Substitutions in an antibody Fv against a Streptomyces WXG100 protein

Target, a WXG100 family type VII secretion target from an unclassified Streptomyces (possibly one domain of it): MGAFSKFLGTPEERAEHVADRMDDAVDSLKHGDRPAAEATWRDINYDFDADERAGGRSIFARRHGI

Starting Fv: VH: QVQLVQSGAEVKKPGSSVKVSCKASGYTFTLAHINWVRQAPGQGLEWMGRIDPSDGYTDYNGKFKGRVTITADKSTSTAYMELSSLRSEDTAVYYCARLIMLDEPRAYWGQGTLVTVSS VL: DIVMTQTPLSLPVTPGEPASISCRSSKSLEDVFLVADIYWYLQKPGQSPQLLIYQISNRASGVPDRFSGSGSGTDFTLKISRVEAEDVGVYYCAQISFLSATFGGGTKVEIK

Predicted complex (target, then binder):
Amino acid sequence: MGAFSKFLGTPEERAEHVADRMDDAVDSLKHGDRPAAEATWRDINYDFDADERAGGRSIFARRHGI
Amino acid sequence: QVQLVQSGAEVKKPGSSVKVSCKASGYTFTLAHINWVRQAPGQGLEWMGRIDPSDGYTDYNGKFKGRVTITADKSTSTAYMELSSLRSEDTAVYYCARLIMLDEPRAYWGQGTLVTVSS
Amino acid sequence: DIVMTQTPLSLPVTPGEPASISCRSSKSLEDVFLVADIYWYLQKPGQSPQLLIYQISNRASGVPDRFSGSGSGTDFTLKISRVEAEDVGVYYCAQISFLSATFGGGTKVEIK
């Protein structure tokens, strides 16, 4: 994880950051801007590690009542 | 307690349309997606689409995109699924569902609505 | 579109024996747009489906600990450590994302 993390914060703060970025992607989709949503998604996959993304996915799913 | 109650069984002719209702209670209707899933006799579950009742945003299984319309009425906490241009292979039980409610955690499914398409 | 492939299609078991059901996705979960995870449902005869496992490995409310889920990437497994008569029915895996859900073809578990 360490050398590839691009964001400061605790694991919980970083997971919440991922969820916030996922919310940005949803917002872009709902405004008809799929290219922006896909770009945001790629940034998440590049900028965060697997544990941070898993934590973010859980927060995101709860927020949206999937 | 969360409950999804669907409209009754229907018999339809090929080429017609059917609209199934799903009344939600026991939670805030706008806070969760409603999914529609069908099951032909002796077959598996097939996801048809979903709606976010807060703003009406929908996503559809591409297999059905031209024939399925999903809507929601916030004032009655009721979701609807309409399937047009019915064929005999559309004979199935149609379910509405909250596939996951993470806070409990569990799923909630309606009782199912049998739609029979026959000449 | 994501395809979920389940094996076996039919799984006759003797009570007390273990059972294992495989589910494979056509794409890694990491490649599914807007959050995908793996869920397992059981449809007992004459009933609507019920949730067993959410997010790969977590048991839903009231689900006995003889049920366990595991997996990563494209390969996921549901295990029943000792099958009981009440476990009969059709098991479905599903991927669920913000945009879509896809069910596997189902595995019929029955007592032989």

Residues were numbered sequentially along each chain. HC and LC mark the binder's heavy and light chains, and unprefixed residues belong to the target. All structures and binding effects came from computation rather than measurement.

The site was mostly helical. It offered a hydrophobic surface (Met22, Val26, Leu29, Trp41, Phe60), several basic side chains (Lys30, Arg53, Arg57, Arg62) and a short tail, Gly65 and Ile66. In the starting Fv, the first working design, LC Phe33, LC Leu34, LC Val35 and LC Phe98 covered the hydrophobic surface. HC Asp52 and HC Asp55 paired with Lys30, HC Asp103 with Arg62, and LC Glu30 with Arg53 and Arg57.

1. The candidate with HC p.Leu99Gly, LC p.Gln55Asn and LC p.Phe98Trp outperformed the starting Fv in silico. In CDR-L3, the larger LC Trp98 ring kept Val26, Phe60, His64 and Ile66 and also reached Lys30. HC Gly99 in CDR-H3 made a backbone hydrogen bond to Gly65 that leucine had lacked, perhaps because glycine allowed a closer approach. LC Asn55 settled against Ser58, while HC Asp103 lost its salt bridge. The substitutions could not be credited separately, and all were carried forward.

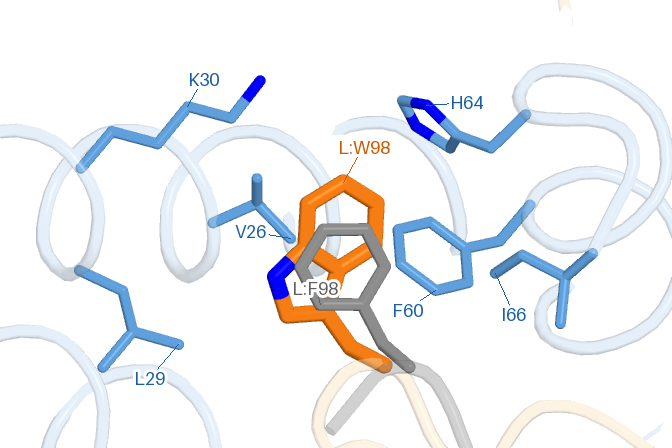
LC p.Phe98Trp near Val26, Lys30, Phe60, His64 and Ile66, with the old side chain gray, the new one orange and target residues blue. The close-ups each come from a single predicted structure, whose polar contacts are dashed; the description keeps to bonds found in a majority of the models.

2. With HC p.Ala32Asp, LC p.Leu34Phe and LC p.Tyr39Thr, predicted affinity was much lower, and the working design stood. LC Leu34 in CDR-L1 had rested against Ala25 and Trp41, whereas the other two positions had only grazed the target's C-terminal end. No reliable complex emerged, so crowding by the phenylalanine remained a guess.

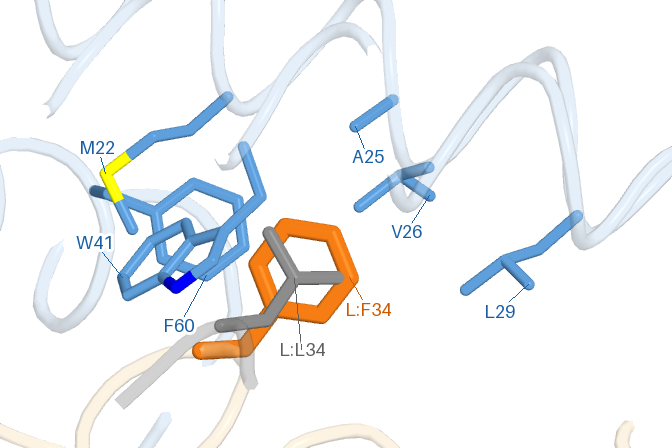
LC p.Leu34Phe beside Met22, Ala25, Leu29 and Trp41.

3. LC p.Phe33Gly, LC p.Leu34Asn and LC p.Asp37Glu together underperformed badly in silico and were dropped. LC Phe33 had lain across Leu29, Arg34, Ala37, Glu38 and Trp41, while LC Asp37 had hardly reached Ala61. The candidate could not be placed with confidence, but glycine and a polar amide probably stripped CDR-L1 of its hydrophobic cover for Trp41.

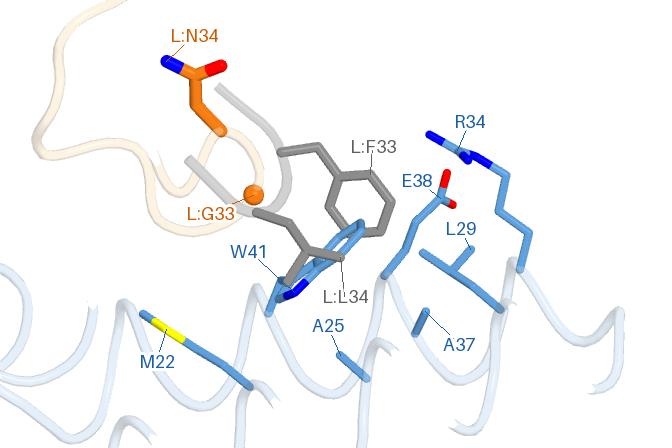
LC p.Phe33Gly and LC p.Leu34Asn with Ala25, Leu29, Arg34, Glu38 and Trp41.

4. Combining LC p.Glu30Met, LC p.Val35Glu and LC p.Trp98Ile gave far lower predicted affinity, and none was kept. Methionine forfeited the Arg53 salt bridge, while LC Glu35 traded packing against Trp41 for a bridge to Arg57. LC Ile98 held Val26 and Phe60 but fell short of Lys30, His64 and Ile66. The new ion pair apparently could not repay these losses.

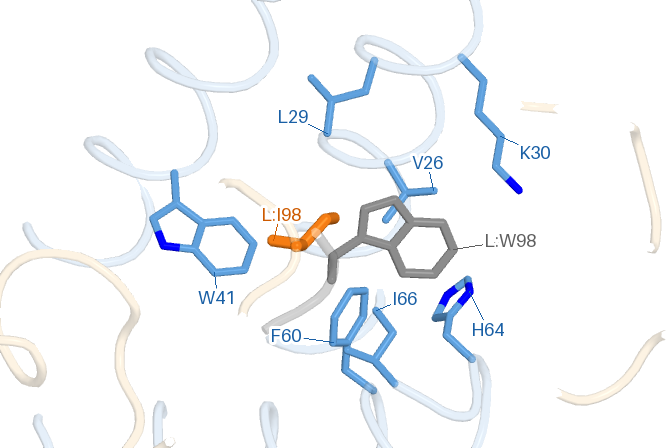
LC p.Trp98Ile among Val26, Lys30, Phe60, His64 and Ile66.

5. The candidate bearing HC p.Asp55Gly, HC p.Leu102Met and LC p.Ile96Tyr greatly underperformed the working design in silico. The replaced residues had engaged Lys30, Arg62 and Ile66, respectively. Losing a CDR-H2 carboxylate or forcing a ring against the tail might have hurt, but there was no trustworthy structure to decide.

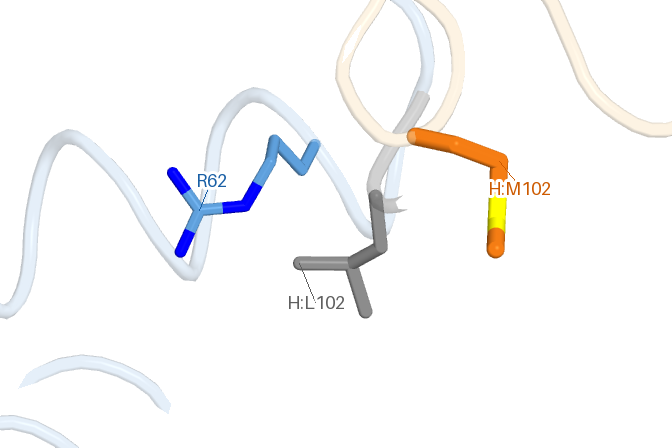
HC p.Leu102Met next to Arg62.

6. After LC p.Leu29Met, LC p.Phe33Tyr and LC p.Leu34Met, predicted affinity was much lower than the working design's. LC Tyr33 retained Glu38 and Trp41 but let go of Leu29, Arg34 and Ala37, suggesting that the added hydroxyl fitted this patch poorly. LC Met34 added Met22 to the leucine's contacts, and LC position 29 had no stable contact before or after.

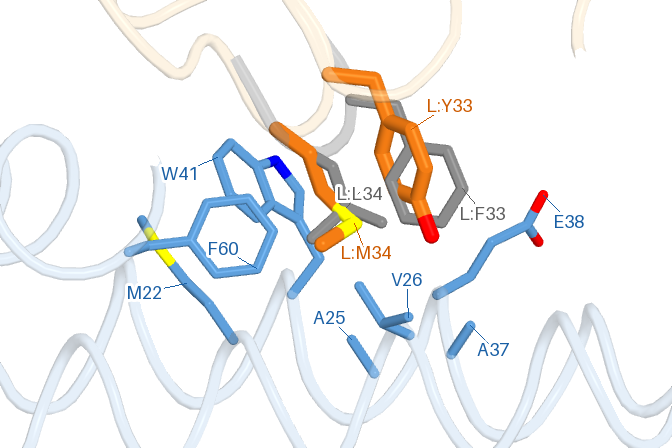
LC p.Leu34Met and LC p.Phe33Tyr with Met22, Ala25, Ala37, Glu38 and Trp41.

7. With HC p.His33Ser, HC p.Ile100Pro and LC p.Leu29Val, predicted affinity was higher, and this became the working design. HC Ser33 in CDR-H1 gave up the histidine's packing against His64 but preserved the backbone hydrogen bond. HC Pro100 leaned on Arg62 as isoleucine had, LC Val29 made no lasting contact, and HC Asp55 regained packing against Lys30. Proline may have stiffened CDR-H3, though the contacts explained little of the gain.

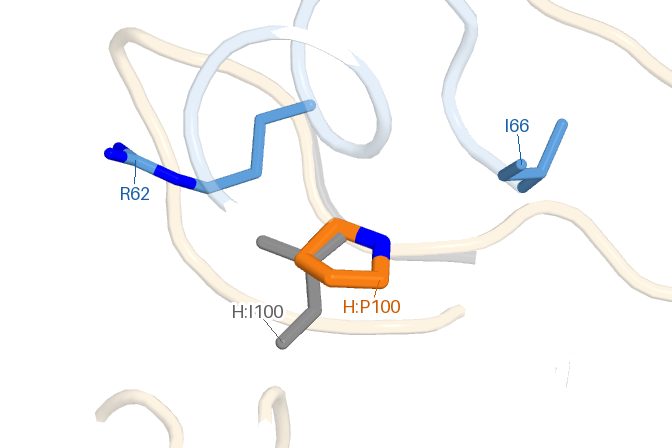
HC p.Ile100Pro near Arg62 and Ile66.

8. HC p.Leu102Arg, LC p.Val35Ser and LC p.Ile96Arg together outperformed the working design in silico and were carried forward. HC Arg102 kept a backbone hydrogen bond to Arg62 but shed the leucine's packing against Ile59, Arg62 and Arg63. LC Ser35 only brushed Trp41, where valine had packed, and LC Arg96 still lay against Ile66. Elsewhere, LC Asp37 gained Ala61 and HC Arg50 lost Ile66. These contacts did not account for the improvement.

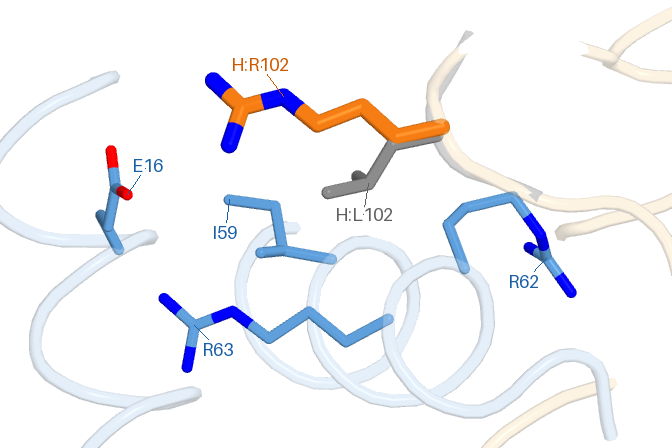
HC p.Leu102Arg with Glu16, Ile59, Arg62 and Arg63.

9. HC p.Ser33Pro, HC p.Asp55Pro and LC p.Arg96Asn left predicted affinity far lower and were discarded. The old residues had held the His64 backbone, Lys30 and Ile66, respectively, and no dependable binding mode was found for the new ones. Proline has neither an amide hydrogen nor a charge, so it plausibly disrupted both the backbone pairing and the salt bridge.

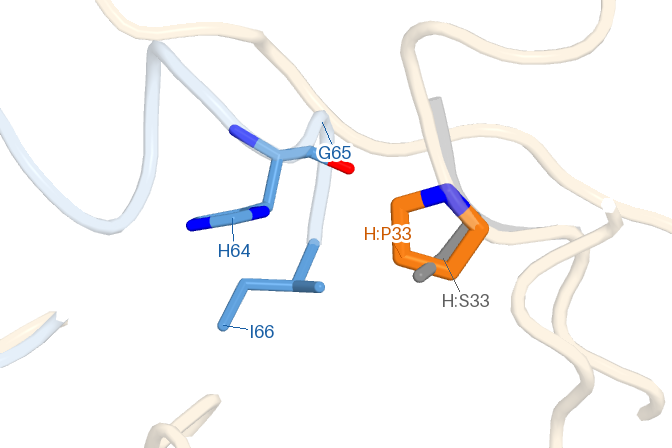
HC p.Ser33Pro, overlaid on the earlier design's pose, with His64, Gly65 and Ile66.

10. The candidate with LC p.Leu34Tyr, LC p.Arg96Met and LC p.Trp98Phe underperformed the working design in silico by a wide margin. LC Tyr34 exchanged Met22 for Leu29, LC Met96 nearly left Ile66, and LC Phe98 lost His64. Neighboring CDR-L1 contacts with Arg34, Phe60 and Ala61 also disappeared, so the loop seemed less well seated overall.

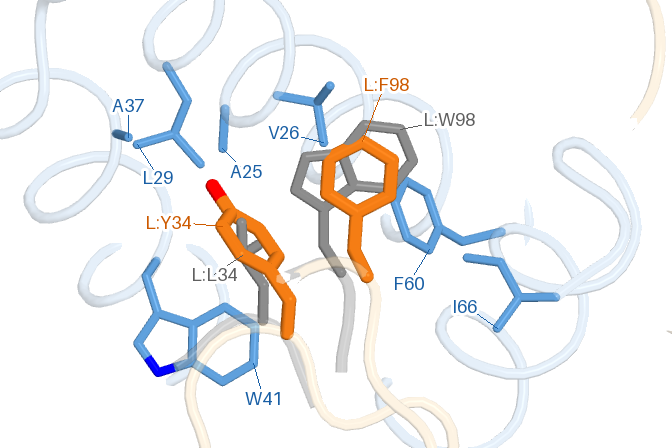
LC p.Trp98Phe and LC p.Leu34Tyr among Ala25, Val26, Leu29, Trp41, Phe60 and Ile66.

11. For HC p.Gly99Asn, HC p.Pro100Ile and LC p.Glu30Leu, predicted affinity was sharply lower, leaving the working design unchanged. HC Asn99 replaced the Gly65 backbone bond with hydrogen bonding and packing at Ile66. HC Ile100 still touched Arg62 but lacked the hydrogen bond to it, and neutral LC Leu30 could not pair with Arg53. The lost polar contacts probably outweighed the new ones.

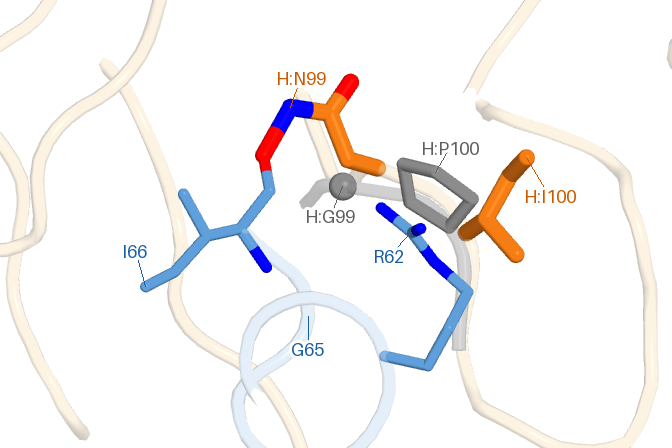
HC p.Pro100Ile and HC p.Gly99Asn beside Arg62, Gly65 and Ile66.

12. LC p.Glu30Arg, LC p.Phe33Ile and LC p.Tyr39Asp underperformed heavily in silico and were set aside. Charge reversal removed the Arg53 bridge, and LC Ile33 kept only Glu38 from the ring's broad footprint. LC Tyr39 had by now been hydrogen bonding to Arg62 and the Ile66 backbone, and the shorter aspartate reached neither. The binder shifted, losing contacts with His64 and Lys30 and bringing HC Arg102 near the like-charged Arg57.

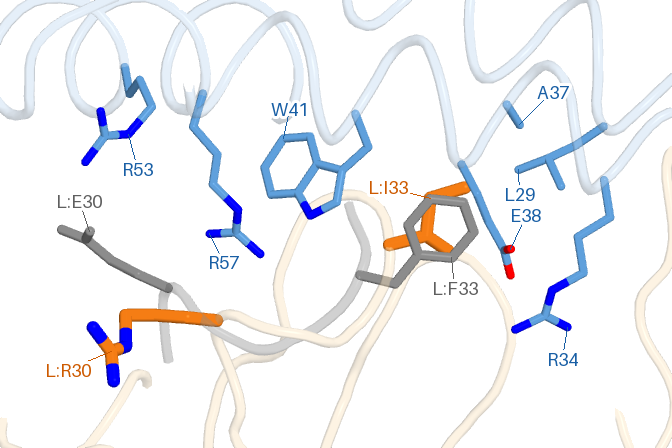
LC p.Phe33Ile and LC p.Glu30Arg with Leu29, Glu38, Trp41, Arg53 and Arg57.

13. Introducing HC p.Gly99Asp, LC p.Asp37Gly and LC p.Asn55Tyr made predicted affinity much lower, so the working design was retained. Like asparagine before it, HC Asp99 touched Ile66 at the expense of the Gly65 bond, and nearby hydrogen bonds to His64 and Arg62 vanished. A side chain here seemed to obstruct backbone pairing. LC Gly37 also surrendered Ala61 packing and an Arg62 salt bridge, while LC Tyr55 in CDR-L2 stayed on Ser58.

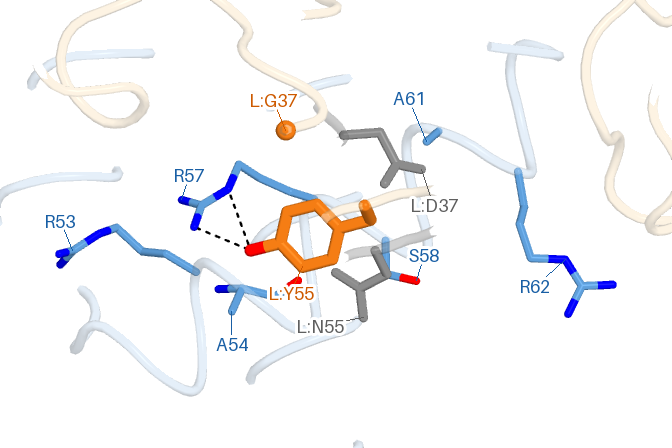
LC p.Asn55Tyr and LC p.Asp37Gly near Arg57, Ser58, Ala61 and Arg62.

14. The candidate carrying HC p.Leu31Ile, HC p.Ala32Phe and LC p.Ser97Pro strongly underperformed the working design in silico. The original residues had only skimmed Arg63 through Ile66, and the new complex could not be modelled reliably. Contacts gave no explanation, although a bulky ring or a proline could have distorted the loops.

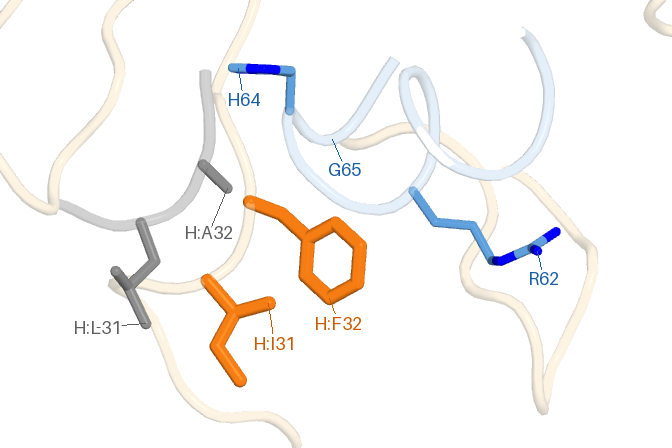
HC p.Ala32Phe and HC p.Leu31Ile beside Arg62, His64 and Gly65.

15. With LC p.Glu30Lys, LC p.Leu34Asn and LC p.Asn55Thr, predicted affinity was far lower, and nothing was carried forward. LC Lys30 lost the Arg53 bridge, as expected of a like charge. Polar LC Asn34 abandoned Met22, Ala25 and Trp41. Since LC Thr55 maintained the Ser58 contact, the CDR-L1 substitutions were the likelier causes.

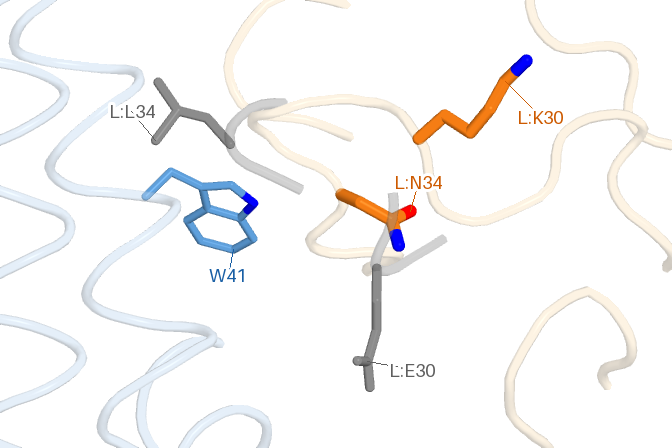
LC p.Leu34Asn and LC p.Glu30Lys near Trp41, with the old binder overlaid on the new pose.

16. HC p.Ser33Asp, LC p.Ala36Leu and LC p.Tyr39Ser jointly underperformed the working design in silico, and by a lot. HC Asp33 kept its His64 bond and LC Leu36 its Phe60 packing, and both added Ile66. However, LC Ser39 lost the tyrosine's hold on Arg62 and Ile66, and LC Asp37 came away from Ala61 and Arg62. Serine's hydroxyl presumably lacked the reach.

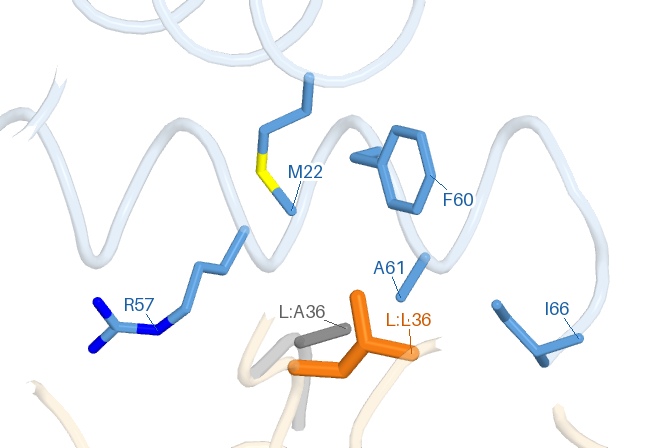
LC p.Ala36Leu among Met22, Phe60, Ala61 and Ile66.

17. HC p.Asn35Arg, LC p.Ser35Thr and LC p.Tyr39Met yielded much lower predicted affinity and were not adopted. HC Arg35 stayed at the fringe of the tail, like the asparagine, and LC Thr35 gained packing against Trp41 and Arg57. LC Met39, lacking a hydroxyl, lost the hydrogen bonds to Arg62 and Ile66, which again pointed to a role for tyrosine.

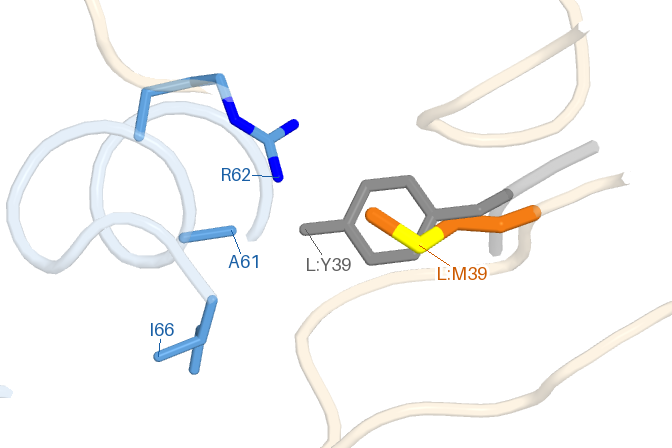
LC p.Tyr39Met with Ala61, Arg62 and Ile66.

18. The candidate with LC p.Leu34Lys, LC p.Arg96Gly and LC p.Trp98Leu underperformed severely in silico and was dropped. It gave no credible bound structure. Judging from the old contacts, lysine would have put a charge against Met22, Ala25 and Trp41, while the smaller CDR-L3 residues would have left His64 and Ile66 less covered.

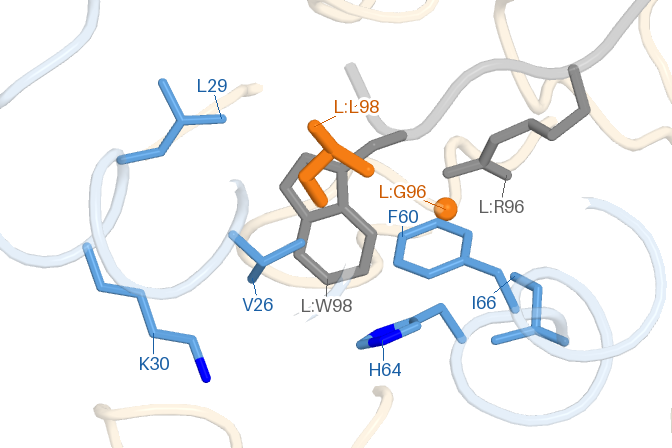
LC p.Trp98Leu and LC p.Arg96Gly near Val26, Phe60, His64 and Ile66.

Candidate 8 was the best overall, with a confidently modelled interface and far higher predicted affinity than the starting Fv. It carried HC p.His33Ser, HC p.Leu99Gly, HC p.Ile100Pro and HC p.Leu102Arg, together with LC p.Leu29Val, LC p.Val35Ser, LC p.Gln55Asn, LC p.Ile96Arg and LC p.Phe98Trp.

Final Fv: VH: QVQLVQSGAEVKKPGSSVKVSCKASGYTFTLASINWVRQAPGQGLEWMGRIDPSDGYTDYNGKFKGRVTITADKSTSTAYMELSSLRSEDTAVYYCARGPMRDEPRAYWGQGTLVTVSS VL: DIVMTQTPLSLPVTPGEPASISCRSSKSVEDVFLSADIYWYLQKPGQSPQLLIYNISNRASGVPDRFSGSGSGTDFTLKISRVEAEDVGVYYCAQRSWLSATFGGGTKVEIK

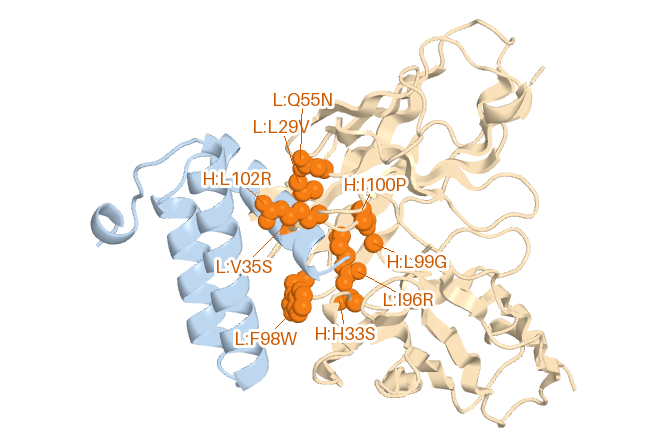
The whole final complex, with the target pale blue, the binder pale orange and side chains that differ from the start as orange spheres.

Because substitutions always came in groups, preferences at single positions remained inferences. On the hydrophobic helical surface, the predictions favored closely fitted nonpolar side chains: LC Phe33 and LC Leu34 around Trp41, and the broad LC Trp98 ring over Val26, Phe60, His64 and Ile66. Along the target's C-terminal end, they favored backbone hydrogen bonds from HC Ser33, HC Gly99, HC Pro100 and HC Arg102, with LC Arg96 against Ile66 and LC Tyr39 long enough to hydrogen bond to both Arg62 and Ile66. Opposite the basic residues, they favored carboxylates: HC Asp52 and HC Asp55 for Lys30, LC Glu30 for Arg53, and LC Asp37 for Arg62.

The predictions disfavored candidates that removed or reversed such charges, replaced LC Phe33, LC Leu34 or LC Tyr39, shrank LC Trp98, or put a side chain at HC position 99. Extra packing elsewhere did not make up for those changes.